Variants of a minibinder against acetyltransferase PA3944

Target, acetyltransferase PA3944 from Pseudomonas aeruginosa: MNANLPPSAISELHGPRLLLRAWRDSDREAFAEMCADPQVMEFFPSVLDRAQSDALVDRVQAHFAERGYGPWALELPGEAAFIGFTGLFDVTMDVHFAPTVEIGWRLAPAYWGRGLAREAAETALDFAFERLRLPEVVAFTTPPNRRSWGLMERLGMRRDPAEDFDHPLLAADHPMRRHILYRVDAARWAER

Starting binder, 63 residues: MKKRYSLHEMMIILSFLDGEEFEELLEEFKEENAEEIDKMTESEFWSNFFDKALEYLKEKYGR

Predicted complex (target, then binder):
């Protein structure tokens, strides 16, 4: 699924409080702090160091240069230059629902519980359905990650337990291998 | 054609490497591909690096 949009039309999205924008080099320190935070990285094998988080920023910036959209940096004007990310990713891994587009999010803990992840996700999904004209967007997480799948439900996404899957990057005995899948299509998004 | 790793996938892969392992793998990747790096887009560079990192992890953890 490829969108062919003008670069200037894609670089920023606006929610009521949030600016969703391309990543800047000045975001690296705040992102590194998130990746080093065990609370943020609870559902990953370990935290990341600065060289690792910088590699992720390099890749995200390259993605934006190619596609004009992706995981947006989240800015809260007047309060914080970078609070996390929300965005759209191609799903090309060996899973029963690929190929498709997923939405994902991650915020620094100081900004949890304020409806900001929901605002960011709604803004990105509006873009996905209205600008990219995608037929569907998915999200997936592990069952213990209640904060994440709770947000999927509040967004109006739906799960079918028959579609639960094992994440192909995790070993068969890894405690987080099992994932749950949520979907929302364009028609349902328009009705909300 | 080429595998495109999502941000989440890359975070999983990196979470299995300590910083020293990451630096060593990155340096090995650059050395092994020294003649080809200038011909790669940045996306190709990272896709190929993460392929190498995933192979390393498969060998290390016996997958």
């Amino acid at each position: 699924m490829n969108a062919n949009l003008p670069p200037s039309a894609i670089s920023e999205l606006h929610g009521p409080r949030l600016l969703l924008r391309a990543w800047r080099d000045s975001d690296r320190e705040a992102f590194a702090e998130m990746c080093a935070d065990p609370q943020v990285m609870e559902f990953f094998p370990s935290v990341l160091d600065r060289a690792q988080s910088d590699a992720l920023v390099d890749r995200v910036q390259a993605h934006f240069a190619e596609r004009g959209y992706g995981p947006w940096a989240l800015e809260l004007p007047g309060e914080a230059a970078f609070i996390g990310f929300t965005g759209l990713f191609d799903v090309t891994m060996d899973v029963h629902f690929a190929p498709t587009v997923e939405i994902g999010w991650r915020l620094a803990p100081a900004y949890w519980g304020r409806g900001l992840a929901r605002e960011a996700a709604e803004t990105a999904l509006d873009f996905a359905f209205e600008r990219l004209r995608l037929p569907e967007v998915v999200a997936f997480t592990t069952p213990p990650n209640r904060r994440s799948w709770g947000l999927m439900e509040r967004l109006g996404m739906r799960r079918d337990p028959a579609e639960d899957f094992d994440h192909p990057l995790l070993a068969a005995d890894h405690p987080m291998r099992r994932h749950i899948l949520y979907r929302v299509d364009a028609a349902r998004w328009a009705e909300r | 054609m080429k595998k495109r790793y999502s941000l989440h996938e890359m975070m999983i892969i990196l979470s299995f490497l300590d910083g020293e392992e990451f630096e060593e793998l990155l340096e090995e990747f650059k050395e092994e591909n020294a003649e080809e790096i200038d011909k790669m887009t940045e996306s190709e560079f990272w896709s190929n690096f993460f392929d190498k990192a995933l192979e390393y992890l498969k060998e290390k953890y016996g997958r």

The site centers on a hydrophobic patch of the target that includes Met41, Phe44, Leu56, Val60, Phe85 and Phe89. The binder's first helix lies against it and also reaches a target loop carrying His167, Leu169 and Leu170. The binder's third helix meets a more charged surface around the target's Asp58, Arg59 and Glu66. Every structure and every effect on binding described here is computed by a predictive model, and none is measured. Each mutant is built on the best binder so far, the incumbent, and compared with it.

For histidine 8 to serine, the model expects binding to rise slightly. This histidine, in the first helix, rests against the target's Phe44. Serine instead touches the target's Met93 and Phe140 and hydrogen bonds to its His167. The new bond may help, although neighboring contacts shift too. The mutant becomes the incumbent.

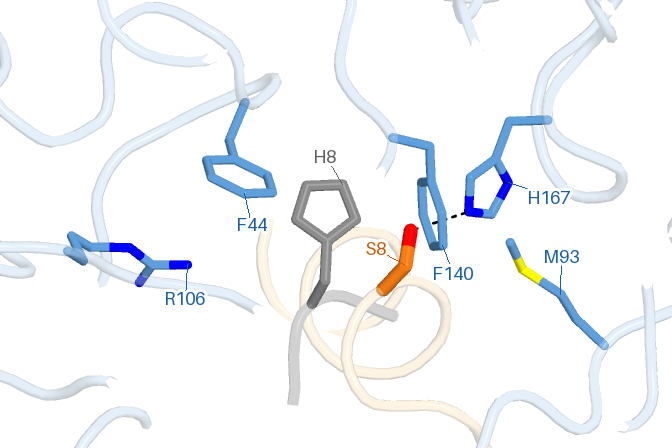
Histidine 8 to serine, with the old side chain in gray, the new one in orange, and target residues including Phe44, Met93, Phe140 and His167 in blue. The close-ups each come from a single predicted structure, whose polar contacts are dashed; the text counts only contacts that most of the models share.

Provided serine 6 to histidine and glutamate 9 to tyrosine are present, the binder's hold is predicted to loosen greatly. Ser6, just before the first helix, hydrogen bonds to the target's Thr92 and Met93. Histidine trades these bonds for contacts with the target's Phe89, Val91, Glu102 and Phe140, while Tyr9 extends to the target's His167 and Pro168. The binder's Ser8 loses its contacts. Two larger rings may crowd this corner, but neither can be blamed alone. Both are dropped.

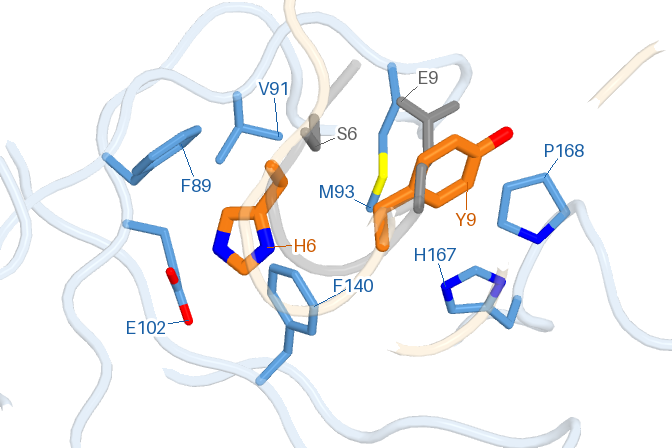
Serine 6 to histidine and glutamate 9 to tyrosine, with target residues including Phe89, Met93, Glu102 and His167.

The binder bearing serine 8 to alanine, glutamate 9 to leucine and tryptophan 46 to phenylalanine is predicted to engage the target less tightly than the incumbent does. Ala8 has no hydroxyl to offer the target's His167 and only grazes the surface. Leu9 keeps the glutamate's partners and adds that histidine, and Phe46, in the third helix, covers the target's Ala55, Asp58 and Arg59 as tryptophan does. The lost bond or the smaller ring could be responsible. None of these mutations is kept.

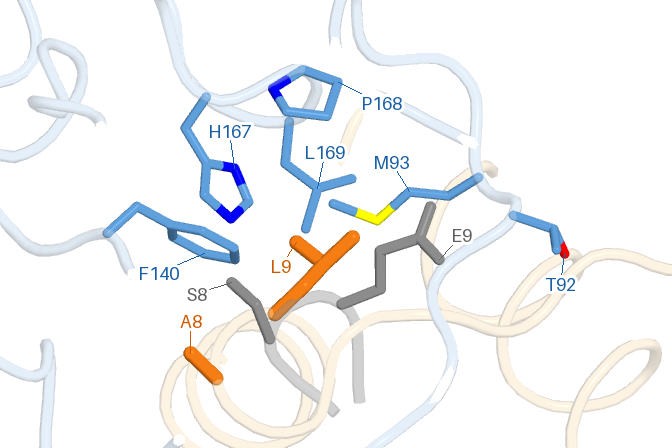
Glutamate 9 to leucine and serine 8 to alanine, near the target's Met93, Phe140, His167 and Leu169.

What is modeled in this case is methionine 11 to threonine, and it appears to impair binding. From the first helix, Met11 reaches the target's Phe44, Leu48 and Leu56, whereas threonine reaches only Phe44. The short, polar side chain probably leaves hydrophobic space unfilled, and its branching is less suited to a helix. Methionine stays.

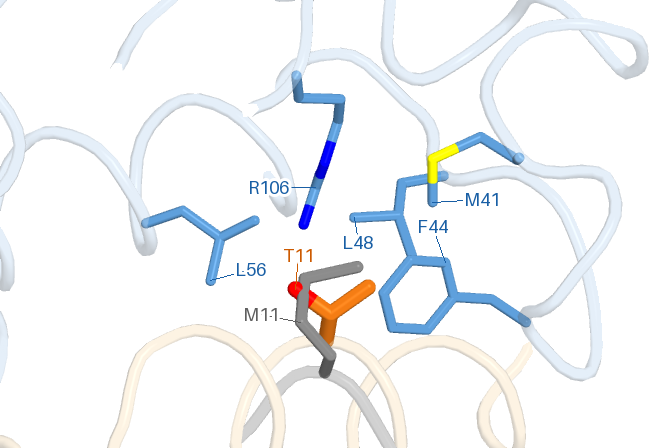
Methionine 11 to threonine, with the target's Met41, Phe44, Leu48, Leu56 and Arg106.

For aspartate 18 to threonine, the model expects a slight rise in binding. Either residue, in the loop after the first helix, only brushes the target's Gln52, so the local contacts do not explain the gain. Thr18 is carried forward.

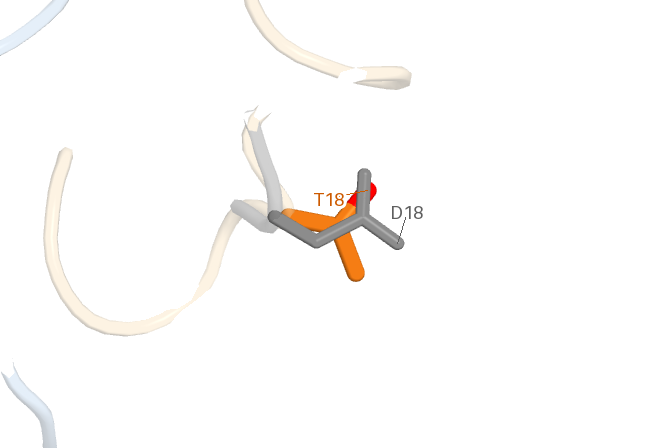
Aspartate 18 to threonine, with no target residue near enough to be drawn.

With serine 47 to aspartate and arginine 63 to phenylalanine present, the binder's hold is expected to tighten. Ser47, in the third helix, has no stable partner, while aspartate forms a salt bridge with the target's Arg59. At the binder's C terminus, Arg63 hydrogen bonds to the backbone of the target's Leu169, a residue that phenylalanine merely skims. The new charge pair is a plausible source of the gain, but the mutations are not tested separately. Both enter the incumbent.

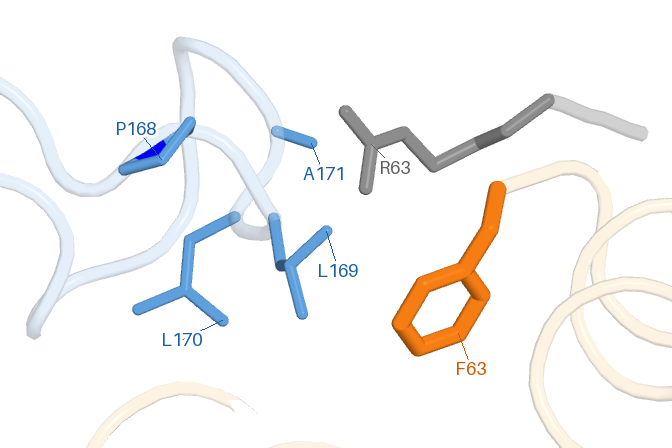
Arginine 63 to phenylalanine, beside the target's Pro168, Leu169, Leu170 and Ala171.

The binder bearing serine 6 to aspartate is computed to engage the target about as tightly as the incumbent does. Aspartate keeps the backbone hydrogen bond to the target's Thr92 and adds bonds to the backbone of that residue and Met93, as a small acceptor is well placed to do. Elsewhere the binder's Asp47 loses its salt bridge, so gains and losses may cancel. Ser6 stays.

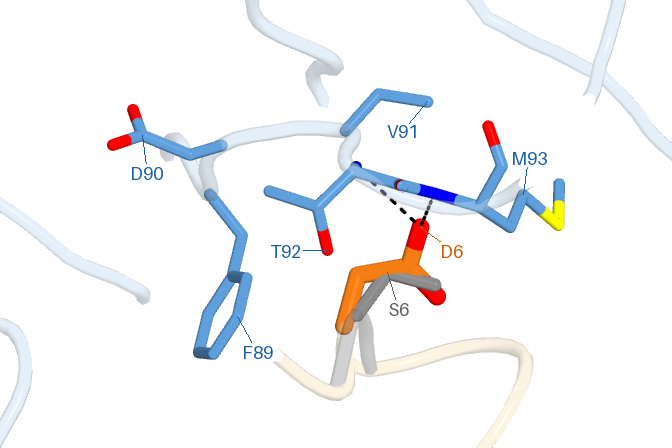
Serine 6 to aspartate, along the target's stretch from Phe89 to Met93.

Modeled here is glycine 19 to alanine, which appears to leave binding essentially unaffected. Gly19, in the second helix, lies at the fringe of the site near the target's Asp49 and Gln52. The added methyl group touches Asp49, but probably gains little against a charged residue. Glycine is retained.

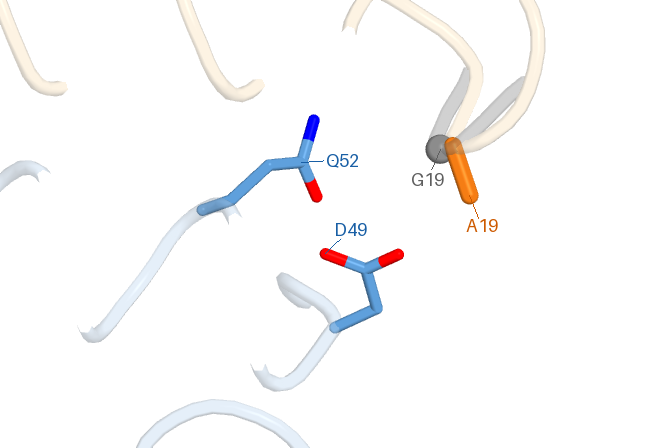
Glycine 19 to alanine, with the target's Asp49 and Gln52.

For glutamate 42 to lysine, the model expects binding to hold about level. Glu42, in the third helix, touches the target's Ala62 and sits near the like charge of its Asp58. Lysine gives up the first contact and turns the second into a salt bridge. The pairing looks better, but may be worth little if water screens these charges. The incumbent is unchanged.

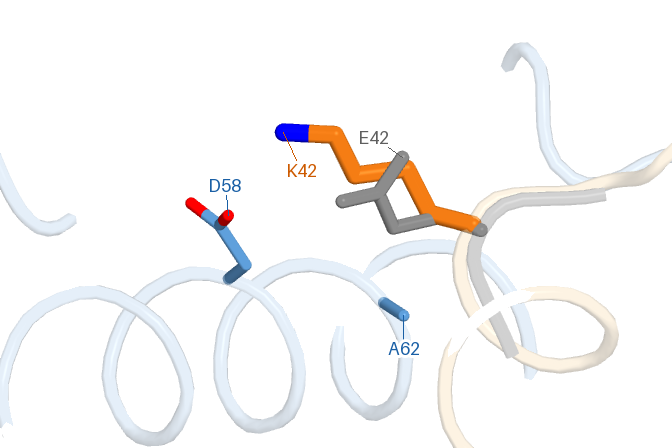
Glutamate 42 to lysine, with the target's Asp58 and Ala62.

Provided arginine 4 to glutamine, phenylalanine 16 to valine and serine 43 to histidine are present, the predicted hold stays about the same. Gln4 keeps a hydrogen bond to the target's Thr92, made through the binder's backbone. Val16, ending the first helix, still touches the target's Pro45 but no longer reaches its Leu170. His43, in the third helix, preserves the serine's hydrogen bonds to the target's Arg59 and Glu66 and also leans on both. The effects may be small or may offset each other, and none of the mutations is adopted.

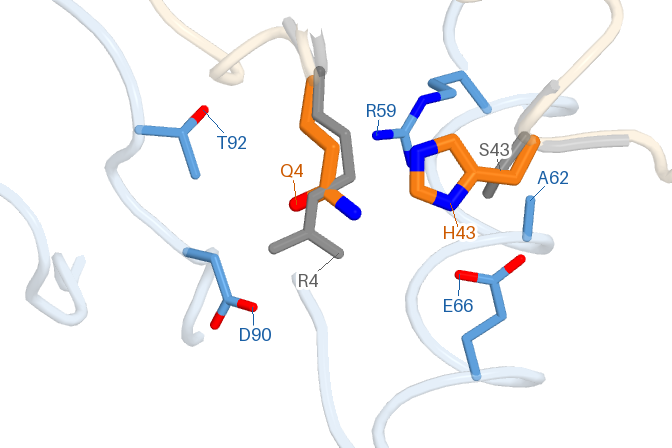
Serine 43 to histidine and arginine 4 to glutamine, with target residues including Arg59, Glu66 and Thr92.

The binder bearing serine 8 to histidine, phenylalanine 16 to glutamine and serine 43 to valine is predicted to engage the target more tightly than the incumbent does. The restored His8 now touches the target's Phe140 and hydrogen bonds to its His167, unlike the same residue in the starting binder. Gln16 keeps the phenylalanine's contacts with the target's Pro45 and Leu170, and its amide adds a bond to the target backbone at Leu169. Val43 exchanges hydrogen bonds for packing against the target's Arg59, Ala62 and Glu66. The gain belongs to the combination and does not show that histidine beats serine at position 8. All three mutations are carried forward.

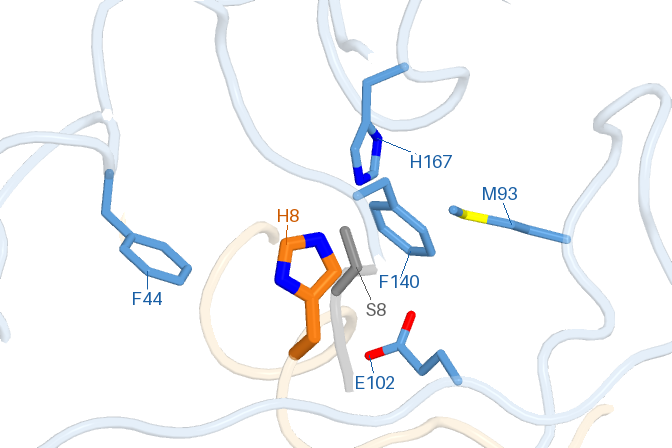
Serine 8 to histidine, among the target's Phe44, Met93, Glu102, Phe140 and His167.

The mutation modeled in this case is glycine 19 to serine, and it appears to make little difference to binding. The hydroxyl turns a glancing contact with the target's Asp49 into a hydrogen bond, which may simply replace one with water. As with alanine, an added contact here brings no clear benefit, and Gly19 stays.

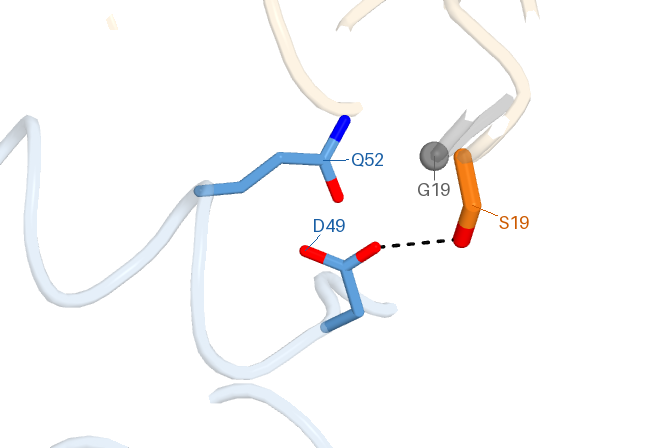
Glycine 19 to serine, with the target's Asp49 and Gln52.

For isoleucine 12 to glutamate, the model expects binding to stay roughly where it is. Ile12, in the first helix, lies against the target's Phe44, His167, Leu169 and Leu170. Glutamate keeps all but Leu170, perhaps because its methylene groups can stand in for the hydrocarbon side chain. The binder's His8 also loses its bond to the target's His167, which suggests that this bond is not essential. Isoleucine is retained.

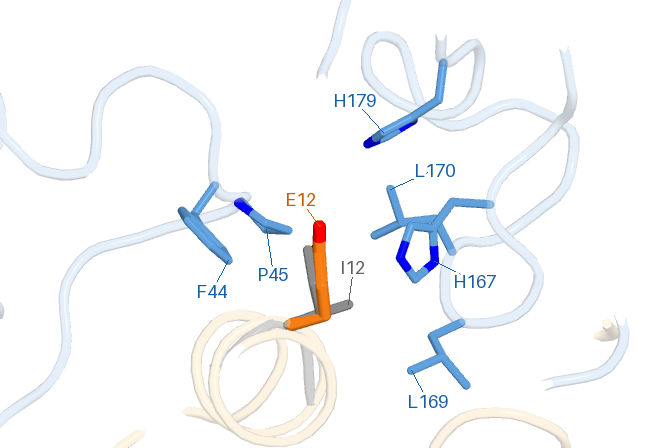
Isoleucine 12 to glutamate, with target residues including Phe44, His167, Leu169 and Leu170.

With valine 43 to aspartate present, the binder's hold is predicted to loosen. Aspartate still touches the target's Ala62, and gains a salt bridge to its Arg59 and a hydrogen bond to the backbone of its His63. However, it puts a negative charge beside the target's Glu66, which serine, histidine and valine do not. Repulsion and the cost of stripping water from a carboxylate probably outweigh the new bonds. Val43 stays.

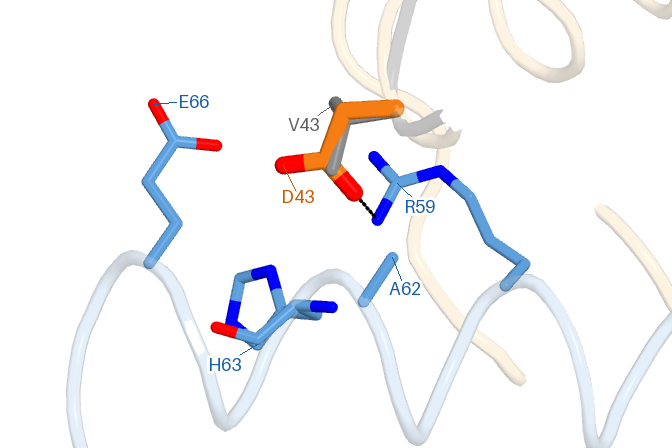
Valine 43 to aspartate, with the target's Arg59, Ala62, His63 and Glu66.

The best binder of the series carries phenylalanine 16 to glutamine, aspartate 18 to threonine, serine 43 to valine, serine 47 to aspartate and arginine 63 to phenylalanine, with position 8 back at histidine. Its predicted binding is far better than that of the starting binder, and its interface is modeled with confidence.

Final binder: MKKRYSLHEMMIILSQLTGEEFEELLEEFKEENAEEIDKMTEVEFWDNFFDKALEYLKEKYGF

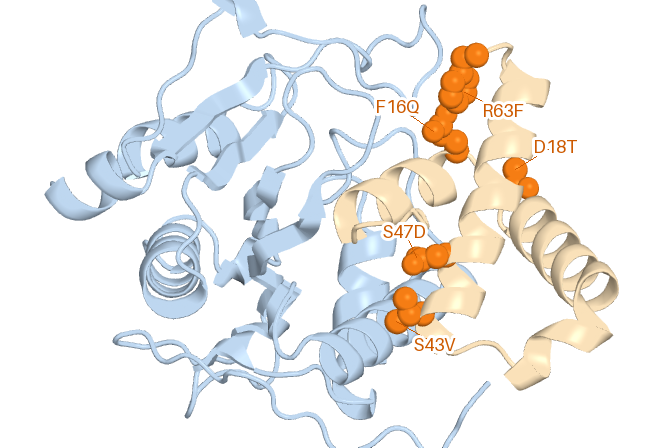
The final complex, with the target in pale blue, the binder in pale orange and the side chains that differ from the start as orange spheres.

The predictions favor a binder whose first helix fills the target's hydrophobic patch with Leu7, Met10, Met11, Ile12 and Leu14, while Phe22 and Trp46 cover the target helix around Ala55. Of these, only positions 11 and 12 are varied alone: the former does better with long, nonpolar methionine than with threonine, and the latter tolerates glutamate. Position 6 accepts a small polar residue, serine or aspartate, and position 8 is served by serine or histidine, either of which can hydrogen bond to the target's His167.

Around that core, the favored combinations offer a glutamine at 16 that both packs and bonds to the target backbone, a valine at 43, an aspartate at 47 facing the target's Arg59, and a phenylalanine at 63 that ends up against the target's Leu169, Leu170 and Ala171. Threonine at 18 is slightly preferred to aspartate, while new contacts at 19 and 42 bring no clear predicted gain. The predictions argue against threonine at 11, against bulky rings at 6 and 9 together, and against a negative charge at 43, next to the target's Glu66.